Biochemist: The target is ribosome-binding factor A from Fulvimarina manganoxydans: MRDDMDRIETLIRSRIEEDFTNVPIVRVDVKPDTDEDGEDILWVRVIFDGQPADLDRRAVLKSIGRLRDVLEDIDVYDFPVISFASLADVHAASSA

The starting antibody Fv, numbered sequentially along each chain, is: VH: QVQLQQWGAGLLKPSETLSLTCAVYGGSLSNQFWSWIRQPPGKGLEWIGEISPVGLAVYNPSLKSRVTISVDTSKNQFSLKLSSVTAADTAVYYCARLHTGLDEDDEDNWGQGTLVTVSS VL: DVVMTQSPLSLPVTPGEPASISCRSSQSLLDSNGKNYLDWYLQKPGQSPQLLIYLASTRYSGVPDRFSGSGSGTDFTLKISRVEAEDVGVYYCMQNLHSLITFGQGTKVEIK

This is the structural model for those sequences.
């Protein structure tokens, strides 16, 4: 489980950095979970240094499919649920 | 085919908050951008902003300080709030799913429009 | 912001004759994938806007073939080969390559 999660995080981070070149990617956090129906999911939280408008709209739309492709190459079928947060917003939330 | 139906209060006083809701039928909110556009009477279209499938909103800079777009996934709805309205905010407001030009679920869908009048 | 400039802003037409509308963008709409993210909309009187053309030249489903789009980069054209009475309304170009979506000013097409 621990070794598998490291590989999963590395693949996801690498793909995100490949697809979102216009902003620095600060951190990618991946957490396994299950949805309301009991299906396996991966919470993927991407923290970037920039503004929401800096994210390429096409890359955002394709991101789930692209992550599924790289995960399927290693027999991981958990559904990625992706959220982005700007570094500024993360800092603002921790100050509250 | 996806259909959008919108509602909200049509008459406001200056300084009030405009609040509109858009319900999505025949499709899911997930993995799409959802937009609000407005049109002052007799004038052109102005994009207000959108909510992304990754939980971030992008707003027109001229409105950014006053606008909030949010989703309610349990109701399959998204909403617009515009604070501190003036007569300049009088317009027909549309919710929309704008065509992306990407792949197989490429629909372009607009709500019926809601006229919001801000009294002078 | 990407500024979209349409020409003309008013276009009186005779039914059966061709019409042409120009749209210019302040930035290139040509993406690295070779596609131009420029859309054309028609808003008929009293209606919501409806998509005619996407990716500069592709007709949206159900759009008659008398409508065609062309252009690349910063210069785009919508043509109607033979205008019909049902084609009246305001035509808008829209760019959706850059995150801050912008529309042209609109071109009002009406029967003279």
């Amino acid at each position: 489980m621990r070794d598998d999660m490291d590989r999963i995080e590395t693949l996801i981070r690498s793909r995100i950095e490949e697809d979102f070149t216009n902003v620095p990617i600060v951190r990618v956090d991946v957490k396994p979970d299950t949805d309301e129906d009991g299906e396996d999911i991966l919470w993927v939280r991407v923290i970037f240094d920039g503004q929401p408008a800096d994210l390429d709209r096409r890359a955002v739309l394709k991101s789930i499919g692209r992550l599924r492709d790289v995960l399927e190459d290693i027999d991981v079928y958990d559904f990625p649920v992706i959220s982005f947060a700007s570094l500024a917003d993360v800092h603002a939330a921790s100050s509250a | 085919q996806v259909q959008l139906q919108q509602w909200g209060a049509g008459l406001l006083k200056p300084s009030e908050t405009l609040s509109l809701t858009c319900a999505v039928y025949g499709g899911s909110l997930s993995n799409q951008f959802w937009s609000w556009i407005r049109q002052p009477p007799g004038k052109g279209l102005e994009w207000i902003g959108e909510i992304s499938p990754v939980g971030l909103a992008v707003y027109n800079p001229s409105l950014k300080s006053r606008v909030t777009i949010s989703v309610d996934t349990s109701k399959n709805q998204f909403s617009l709030k515009l604070s501190s309205v003036t007569a300049a905010d009088t317009a027909v407001y549309y919710c929309a799913r704008l065509h992306t030009g990407l792949d197989e679920d490429d629909e372009d869908n607009w709500g019926q429009g809601t006229l919001v009048t801000v009294s002078s | 912001d990407v500024v979209m400039t349409q020409s003309p802003l008013s276009l009186p037409v005779t039914p059966g004759e061709p019409a042409s509308i120009s749209c210019r963008s302040s930035q290139s709409l040509l993406d690295s994938n070779g596609k131009n993210y420029l859309d054309w909309y028609l808003q008929k009187p009293g209606q919501s806007p409806q998509l005619l053309i996407y990716l500069a030249s592709t007709r949206y489903s159900g759009v008659p073939d008398r409508f065609s789009g062309s252009g690349s980069g910063t210069d785009f054209t919508l043509k109607i080969s033979r205008v019909e009475a049902e084609d009246v309304g305001v035509y808008y170009c829209m760019q959706n390559l850059h995150s801050l979506i912008t529309f042209g000013q609109g071109t009002k097409v009406e029967i003279k």

How does it sit?

Structural biologist: Every structure and binding change here comes from a computer model of the interface, not from measurement. Heavy-chain Phe33 and Leu102 lie against a target helix spanning Arg57 to Lys62, while heavy-chain Val54 and Leu56 reach Phe84 on a nearby strand. Target Arg57 forms a salt bridge with heavy-chain Glu50, and target Arg58 meets light-chain Tyr37 and Asn96.

Biochemist: What does heavy-chain T100F do, in CDR-H3?

Structural biologist: Thr100 touches target Leu61, and its backbone hydrogen-bonds to Arg58. The mutation is predicted to strengthen binding, making this design the current lead. Phe100 keeps both contacts and packs against both target arginines, while the backbones of light-chain His98 and Ser99 gain hydrogen bonds to Arg57. A flat ring probably suits the arginines' long stems and planar tips.

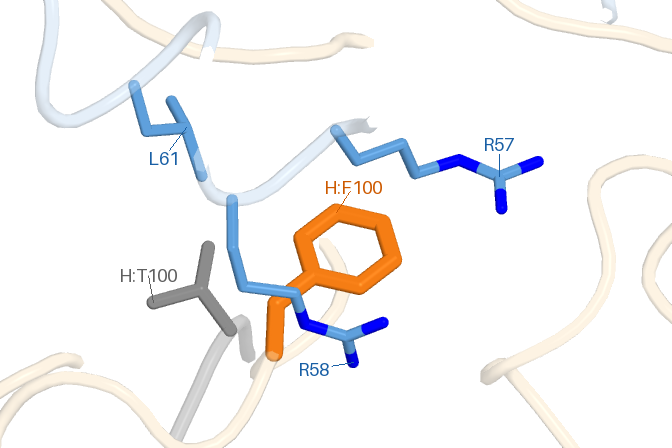
Heavy-chain T100F beside target Arg57, Arg58 and Leu61, with the old side chain gray, the new one orange and the target blue. Dashes in these pictures mark polar contacts in a single prediction; only those that persist from model to model count as bonds in the text.

Biochemist: And heavy-chain S52F, in CDR-H2?

Structural biologist: Ser52 has no lasting contact with the target. This design scores above the current lead and replaces it. Phe52 rests on target Val60 and Phe84, taking over from heavy-chain Pro53 and Val54. Heavy-chain Asn31 now touches Ile64 and hydrogen-bonds to the backbone of Pro80 and Ile82. The ring likely fills a hydrophobic space between helix and strand.

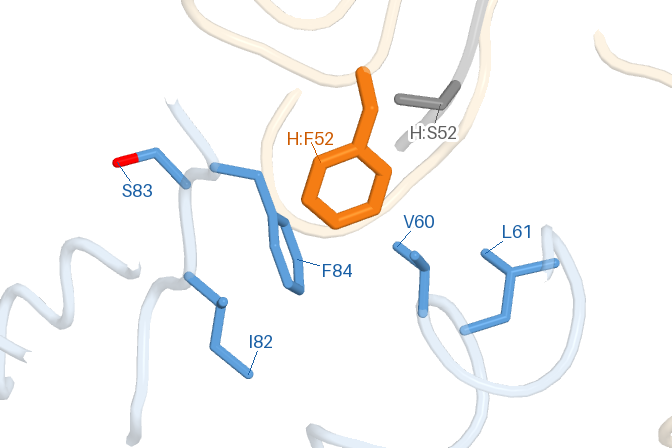
Heavy-chain S52F near target Val60, Leu61, Ile82 and Phe84.

Biochemist: What about heavy-chain N31V and L102W with light-chain N96R?

Structural biologist: Asn31 makes those new contacts, Leu102 covers target Arg58, Leu61 and Lys62, and Asn96 hydrogen-bonds to Arg58. The combination is expected to reduce affinity sharply, so it is dropped. Trp102 keeps the same partners, but Val31 cannot make the side-chain hydrogen bonds, and Arg96 loses those to Arg58, bringing positive charge near two target arginines. Light-chain Asp31 gains a salt bridge to Arg58, apparently too little compensation. No single mutation can be blamed.

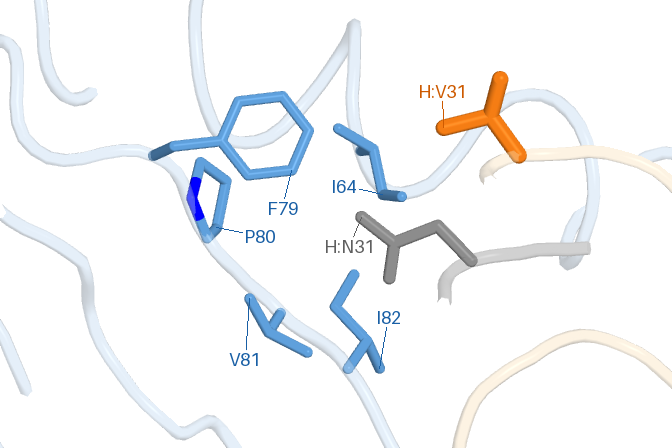
Heavy-chain N31V near target Ile64, Pro80, Val81 and Ile82.

Biochemist: How does heavy-chain V54K compare?

Structural biologist: Val54 now only grazes target Ser83. The design scores level with the current lead, which stays. Lys54 lies along Val81 and Ser83 and regains a backbone hydrogen bond with Phe84, but heavy-chain Asn31 loses its hydrogen bonds. Gain and loss may cancel.

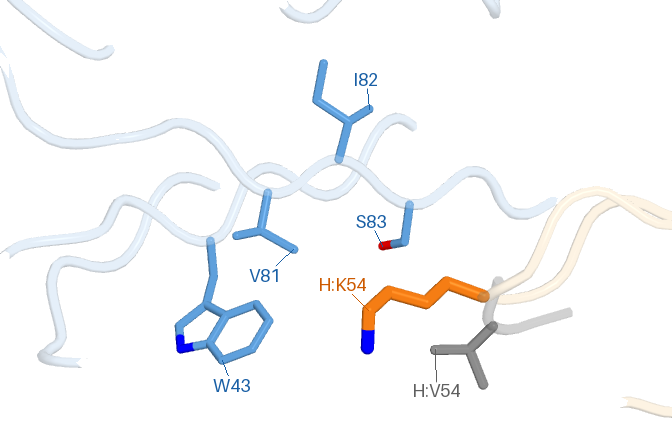
Heavy-chain V54K near target Trp43, Val81, Ile82 and Ser83.

Biochemist: And heavy-chain A57T?

Structural biologist: Ala57 just brushes target Pro52. Predicted affinity is essentially unchanged, and the mutation is left out. Threonine makes the same faint contact, so this position seems peripheral.

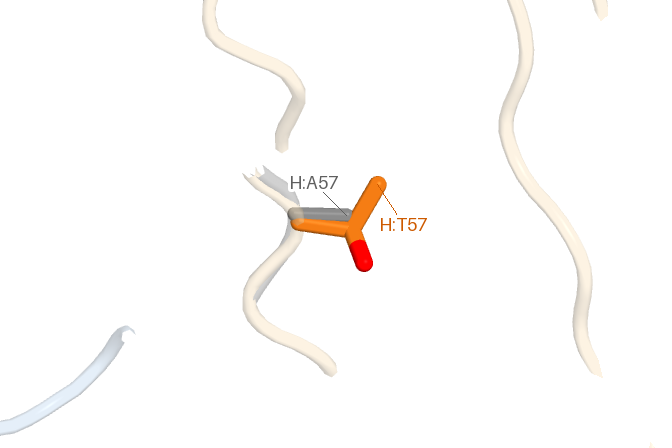
Heavy-chain A57T, with no target residue close enough to show.

Biochemist: Suppose heavy-chain A57T comes with L29I and S30I in CDR-H1.

Structural biologist: Leu29 has no stable target contact, Ser30 skims Val81, and Ala57 skims Pro52. Together they are expected to enhance affinity, and all three enter the current lead. Ile30 packs against Val81, heavy-chain Phe52 adds Ile82, and Ile29 stays off the target. Burying Val81 is a plausible explanation, since A57T alone makes little difference, but the two isoleucines cannot be credited separately.

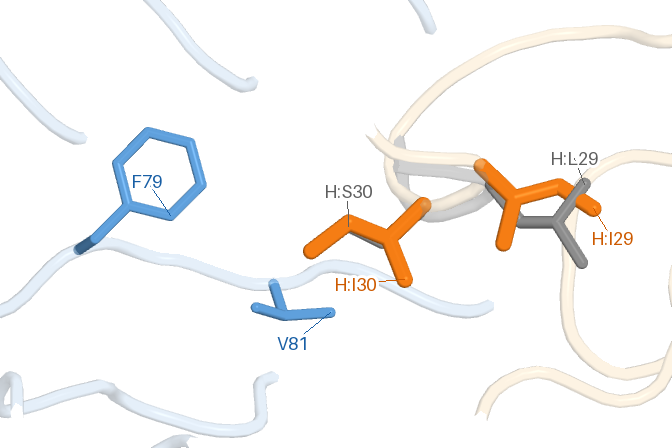
Heavy-chain S30I and L29I near target Phe79 and Val81.

Biochemist: What happens with heavy-chain V58I?

Structural biologist: Val58 sits against target Pro52 and Ala53. The design scores about even with the current lead and is set aside. Ile58 holds Pro52 but not Ala53, so the extra carbon appears to find nothing useful to cover.

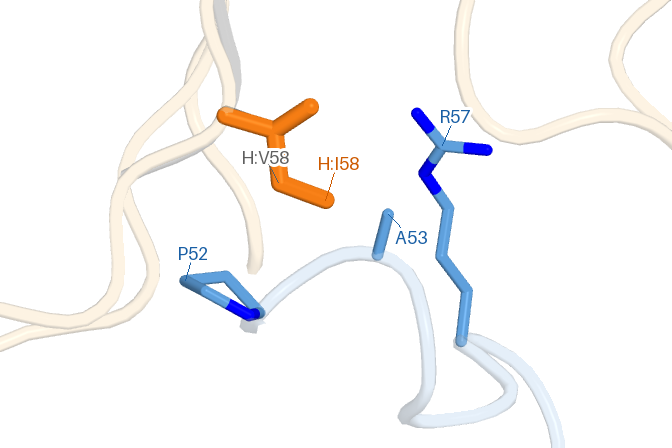
Heavy-chain V58I near target Pro52, Ala53 and Arg57.

Biochemist: And heavy-chain L56I?

Structural biologist: Leu56 nestles among target Phe48, Pro52, Leu55 and Phe84. The swap is predicted to weaken binding, so leucine stays. Ile56 keeps Leu55 and Phe84 and adds Val60, but loses Phe48 and Pro52. Branching closer to the backbone probably fits this pocket less well.

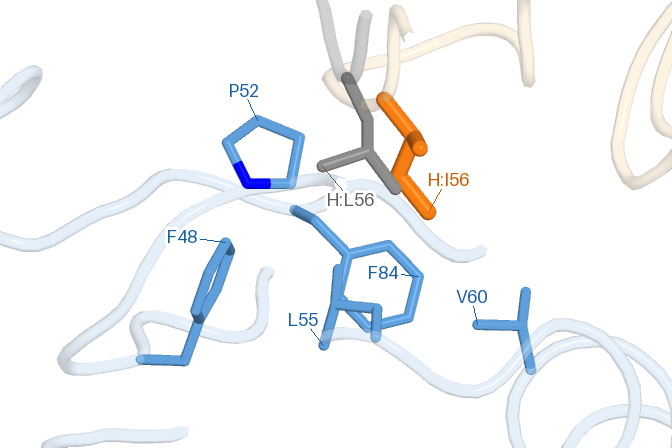
Heavy-chain L56I among target Phe48, Pro52, Leu55, Val60 and Phe84.

Biochemist: What does heavy-chain F33Y give?

Structural biologist: Phe33 lies across target Arg57, Val60 and Leu61. No real change in affinity is expected, and the current lead stands. Tyrosine covers the same residues, suggesting that the ring does the work and the hydroxyl is merely tolerated.

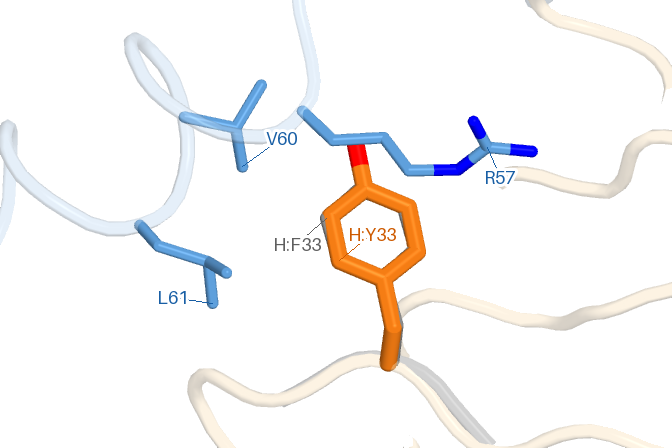
Heavy-chain F33Y against target Arg57, Val60 and Leu61.

Biochemist: And heavy-chain F33H?

Structural biologist: It replaces the same ring on Arg57, Val60 and Leu61. This design scores far below the current lead and is discarded. His33 retains only Leu61, while heavy-chain Ile30 loses Val81 and Asn31 loses Ile64 and its bond to Pro80. A smaller, more polar ring probably covers the helix poorly, unsettling the neighbouring loop residues.

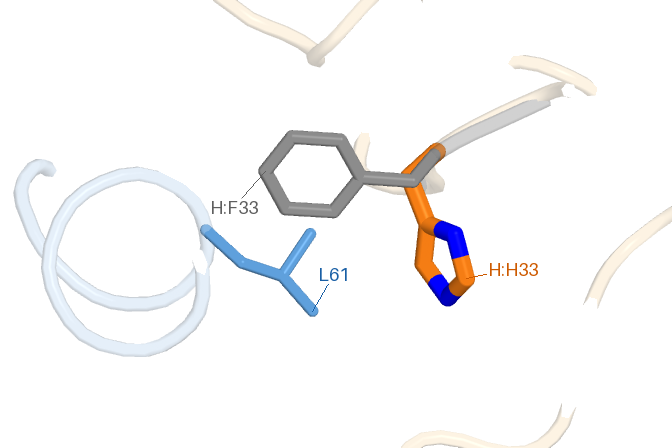
Heavy-chain F33H by target Leu61, with the old binder overlaid on the new pose.

Biochemist: How about heavy-chain F52W, V54N and L102I together?

Structural biologist: Phe52 contacts target Val60, Ile82 and Phe84, Val54 grazes Ser83, and Leu102 covers Arg58, Leu61 and Lys62. Binding is predicted to weaken greatly, and none is kept. The antibody shifts: Trp52 leaves the strand for Leu55 and Arg57, Asn54 settles on Ser83, and Ile102 loses Lys62. Heavy-chain Ile30 and Asn31 lose contacts too. Tryptophan may be too bulky here, though the other mutations could contribute.

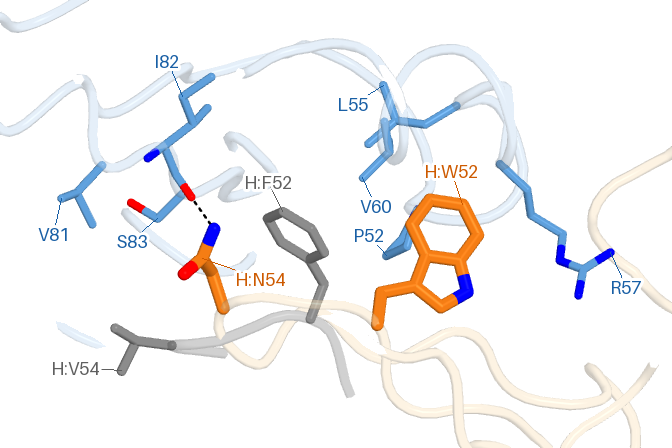
Heavy-chain F52W and V54N near target Leu55, Arg57, Val60, Ile82 and Ser83.

Biochemist: What does light-chain L97M do, in CDR-L3?

Structural biologist: Leu97 has only a glancing contact with target Arg58. The design scores much like the current lead, so leucine remains. Methionine is equally remote, which probably explains the indifference.

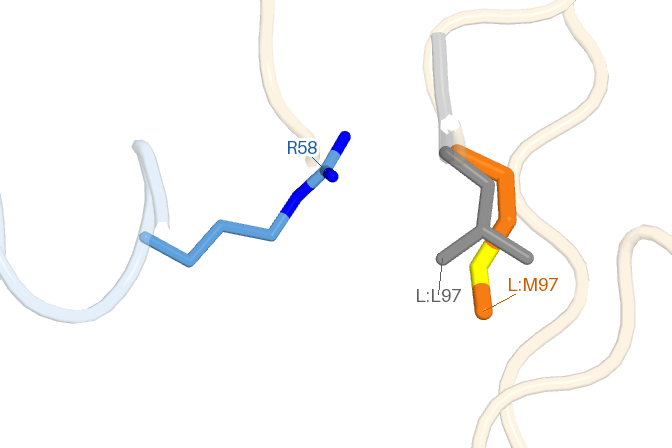
Light-chain L97M near target Arg58.

Biochemist: And light-chain H98Y?

Structural biologist: His98 hydrogen-bonds to target Arg57 through its backbone. Affinity is expected to hold steady, and the mutation is not adopted. Tyr98 makes the same bond, which needs no particular side chain.

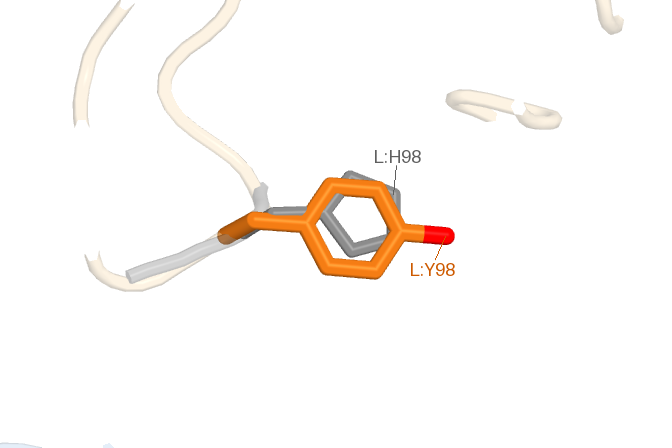
Light-chain H98Y, with no target residue near enough to draw.

Biochemist: What comes of heavy-chain F52A?

Structural biologist: Phe52 bridges target Val60, Ile82 and Phe84. The mutation is expected to reduce affinity severely, so phenylalanine stays. Alanine, like the original serine, makes no lasting contact. Both seem too short to reach this hydrophobic patch.

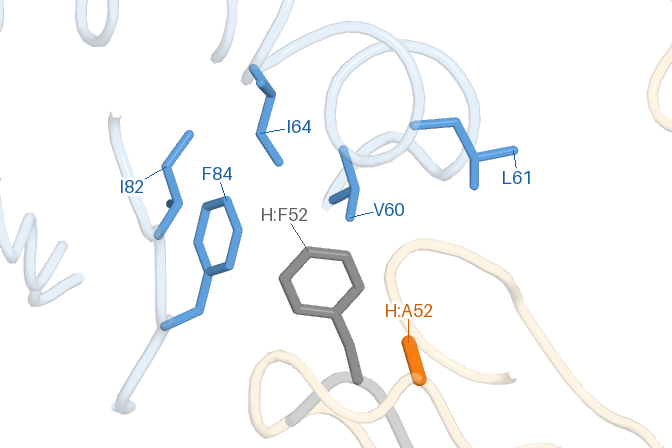
Heavy-chain F52A near target Val60, Ile64, Ile82 and Phe84.

Biochemist: And heavy-chain L56W?

Structural biologist: Leu56 occupies the pocket formed by target Phe48, Pro52, Leu55 and Phe84. The design scores below the current lead and is passed over. Trp56 adds Val60 and a hydrogen bond to the Pro52 backbone, but loses Phe48, and heavy-chain Phe52 loses Ile82. Isoleucine also misses Phe48, so shape likely matters more here than bulk.

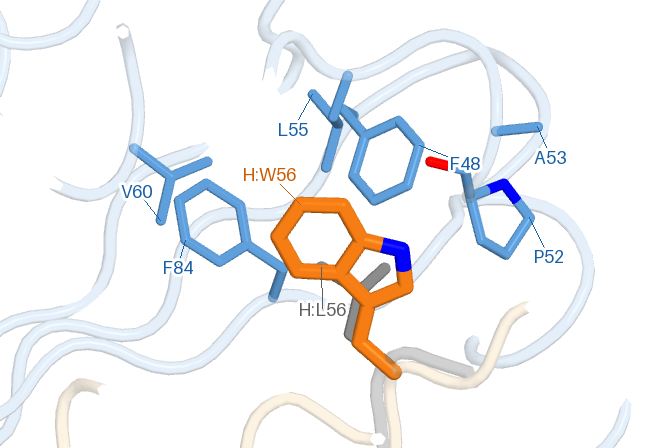
Heavy-chain L56W among target Phe48, Pro52, Leu55, Val60 and Phe84.

Biochemist: What about heavy-chain F100T, restoring the original residue?

Structural biologist: Phe100 packs against target Arg57, Arg58 and Leu61, with a backbone hydrogen bond to Arg58. The reversal is predicted to weaken binding and is not kept. Thr100 touches only Leu61, and light-chain His98, Ser99 and Ile101 all lose Arg57. The ring may hold that arginine where the light chain can reach it.

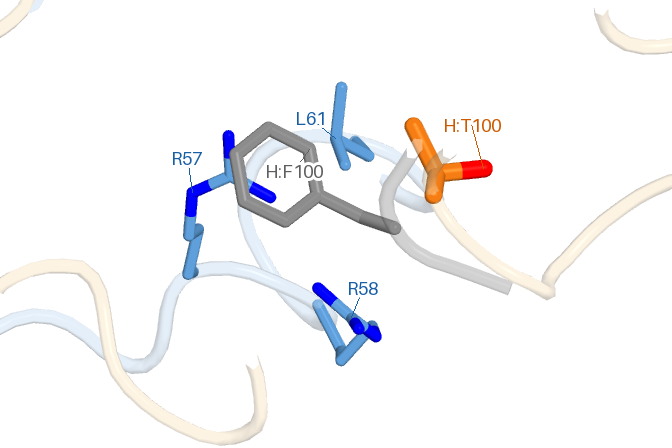
Heavy-chain F100T beside target Arg57, Arg58 and Leu61.

Biochemist: And light-chain S99D?

Structural biologist: The Ser99 backbone hydrogen-bonds to target Arg57. This design scores on a par with the current lead, which is retained. Asp99 keeps the bond and touches Ala53 but forms no salt bridge, so its charge apparently goes unused.

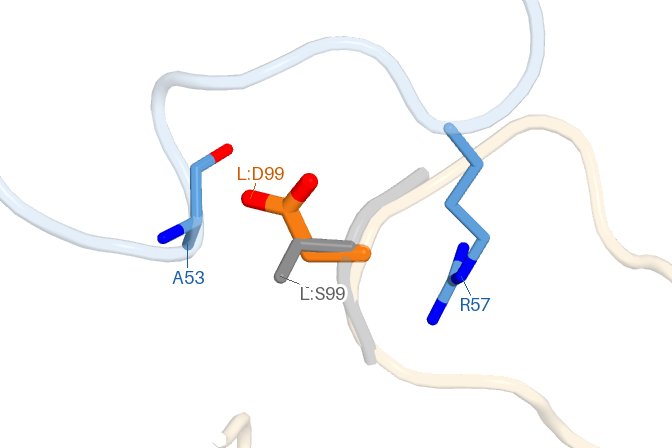
Light-chain S99D near target Ala53 and Arg57.

Biochemist: Which design comes out best overall?

Structural biologist: The one carrying heavy-chain L29I, S30I, S52F, A57T and T100F. It scores far above the start, with a confidently predicted interface: VH: QVQLQQWGAGLLKPSETLSLTCAVYGGSIINQFWSWIRQPPGKGLEWIGEIFPVGLTVYNPSLKSRVTISVDTSKNQFSLKLSSVTAADTAVYYCARLHFGLDEDDEDNWGQGTLVTVSS VL: DVVMTQSPLSLPVTPGEPASISCRSSQSLLDSNGKNYLDWYLQKPGQSPQLLIYLASTRYSGVPDRFSGSGSGTDFTLKISRVEAEDVGVYYCMQNLHSLITFGQGTKVEIK

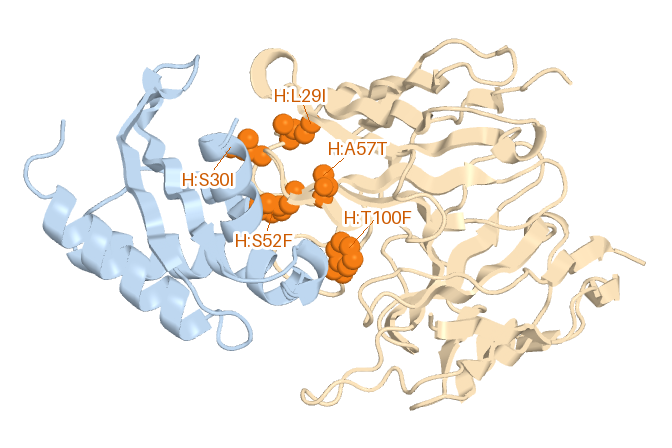
The final complex, with the target pale blue, the binder pale orange and mutated side chains as orange spheres.

Biochemist: So what does this target want from a binder?

Structural biologist: The predictions favor fitted hydrophobic side chains across its helix and strand. On the heavy chain, that means phenylalanine at 100 against target Arg57, Arg58 and Leu61, phenylalanine at 52 against Val60, Ile82 and Phe84, phenylalanine or tyrosine at 33, and leucine at 56 reaching Phe48. Ile30 on target Val81 may help.

The best design also keeps polar partners: heavy-chain Glu50 for Arg57, heavy-chain Asn31 for the strand's backbone, and light-chain Asn96 for Arg58. Heavy-chain 54, 57 and 58 and light-chain 97 to 99 accept the substitutions tried with little predicted effect.

The models disfavor small residues at heavy-chain 52 and 100, histidine at 33, and isoleucine or tryptophan at 56. Tryptophan at heavy-chain 52 and replacing heavy-chain Asn31, Leu102 or light-chain Asn96 also deserve caution, though that evidence comes only from combined mutations.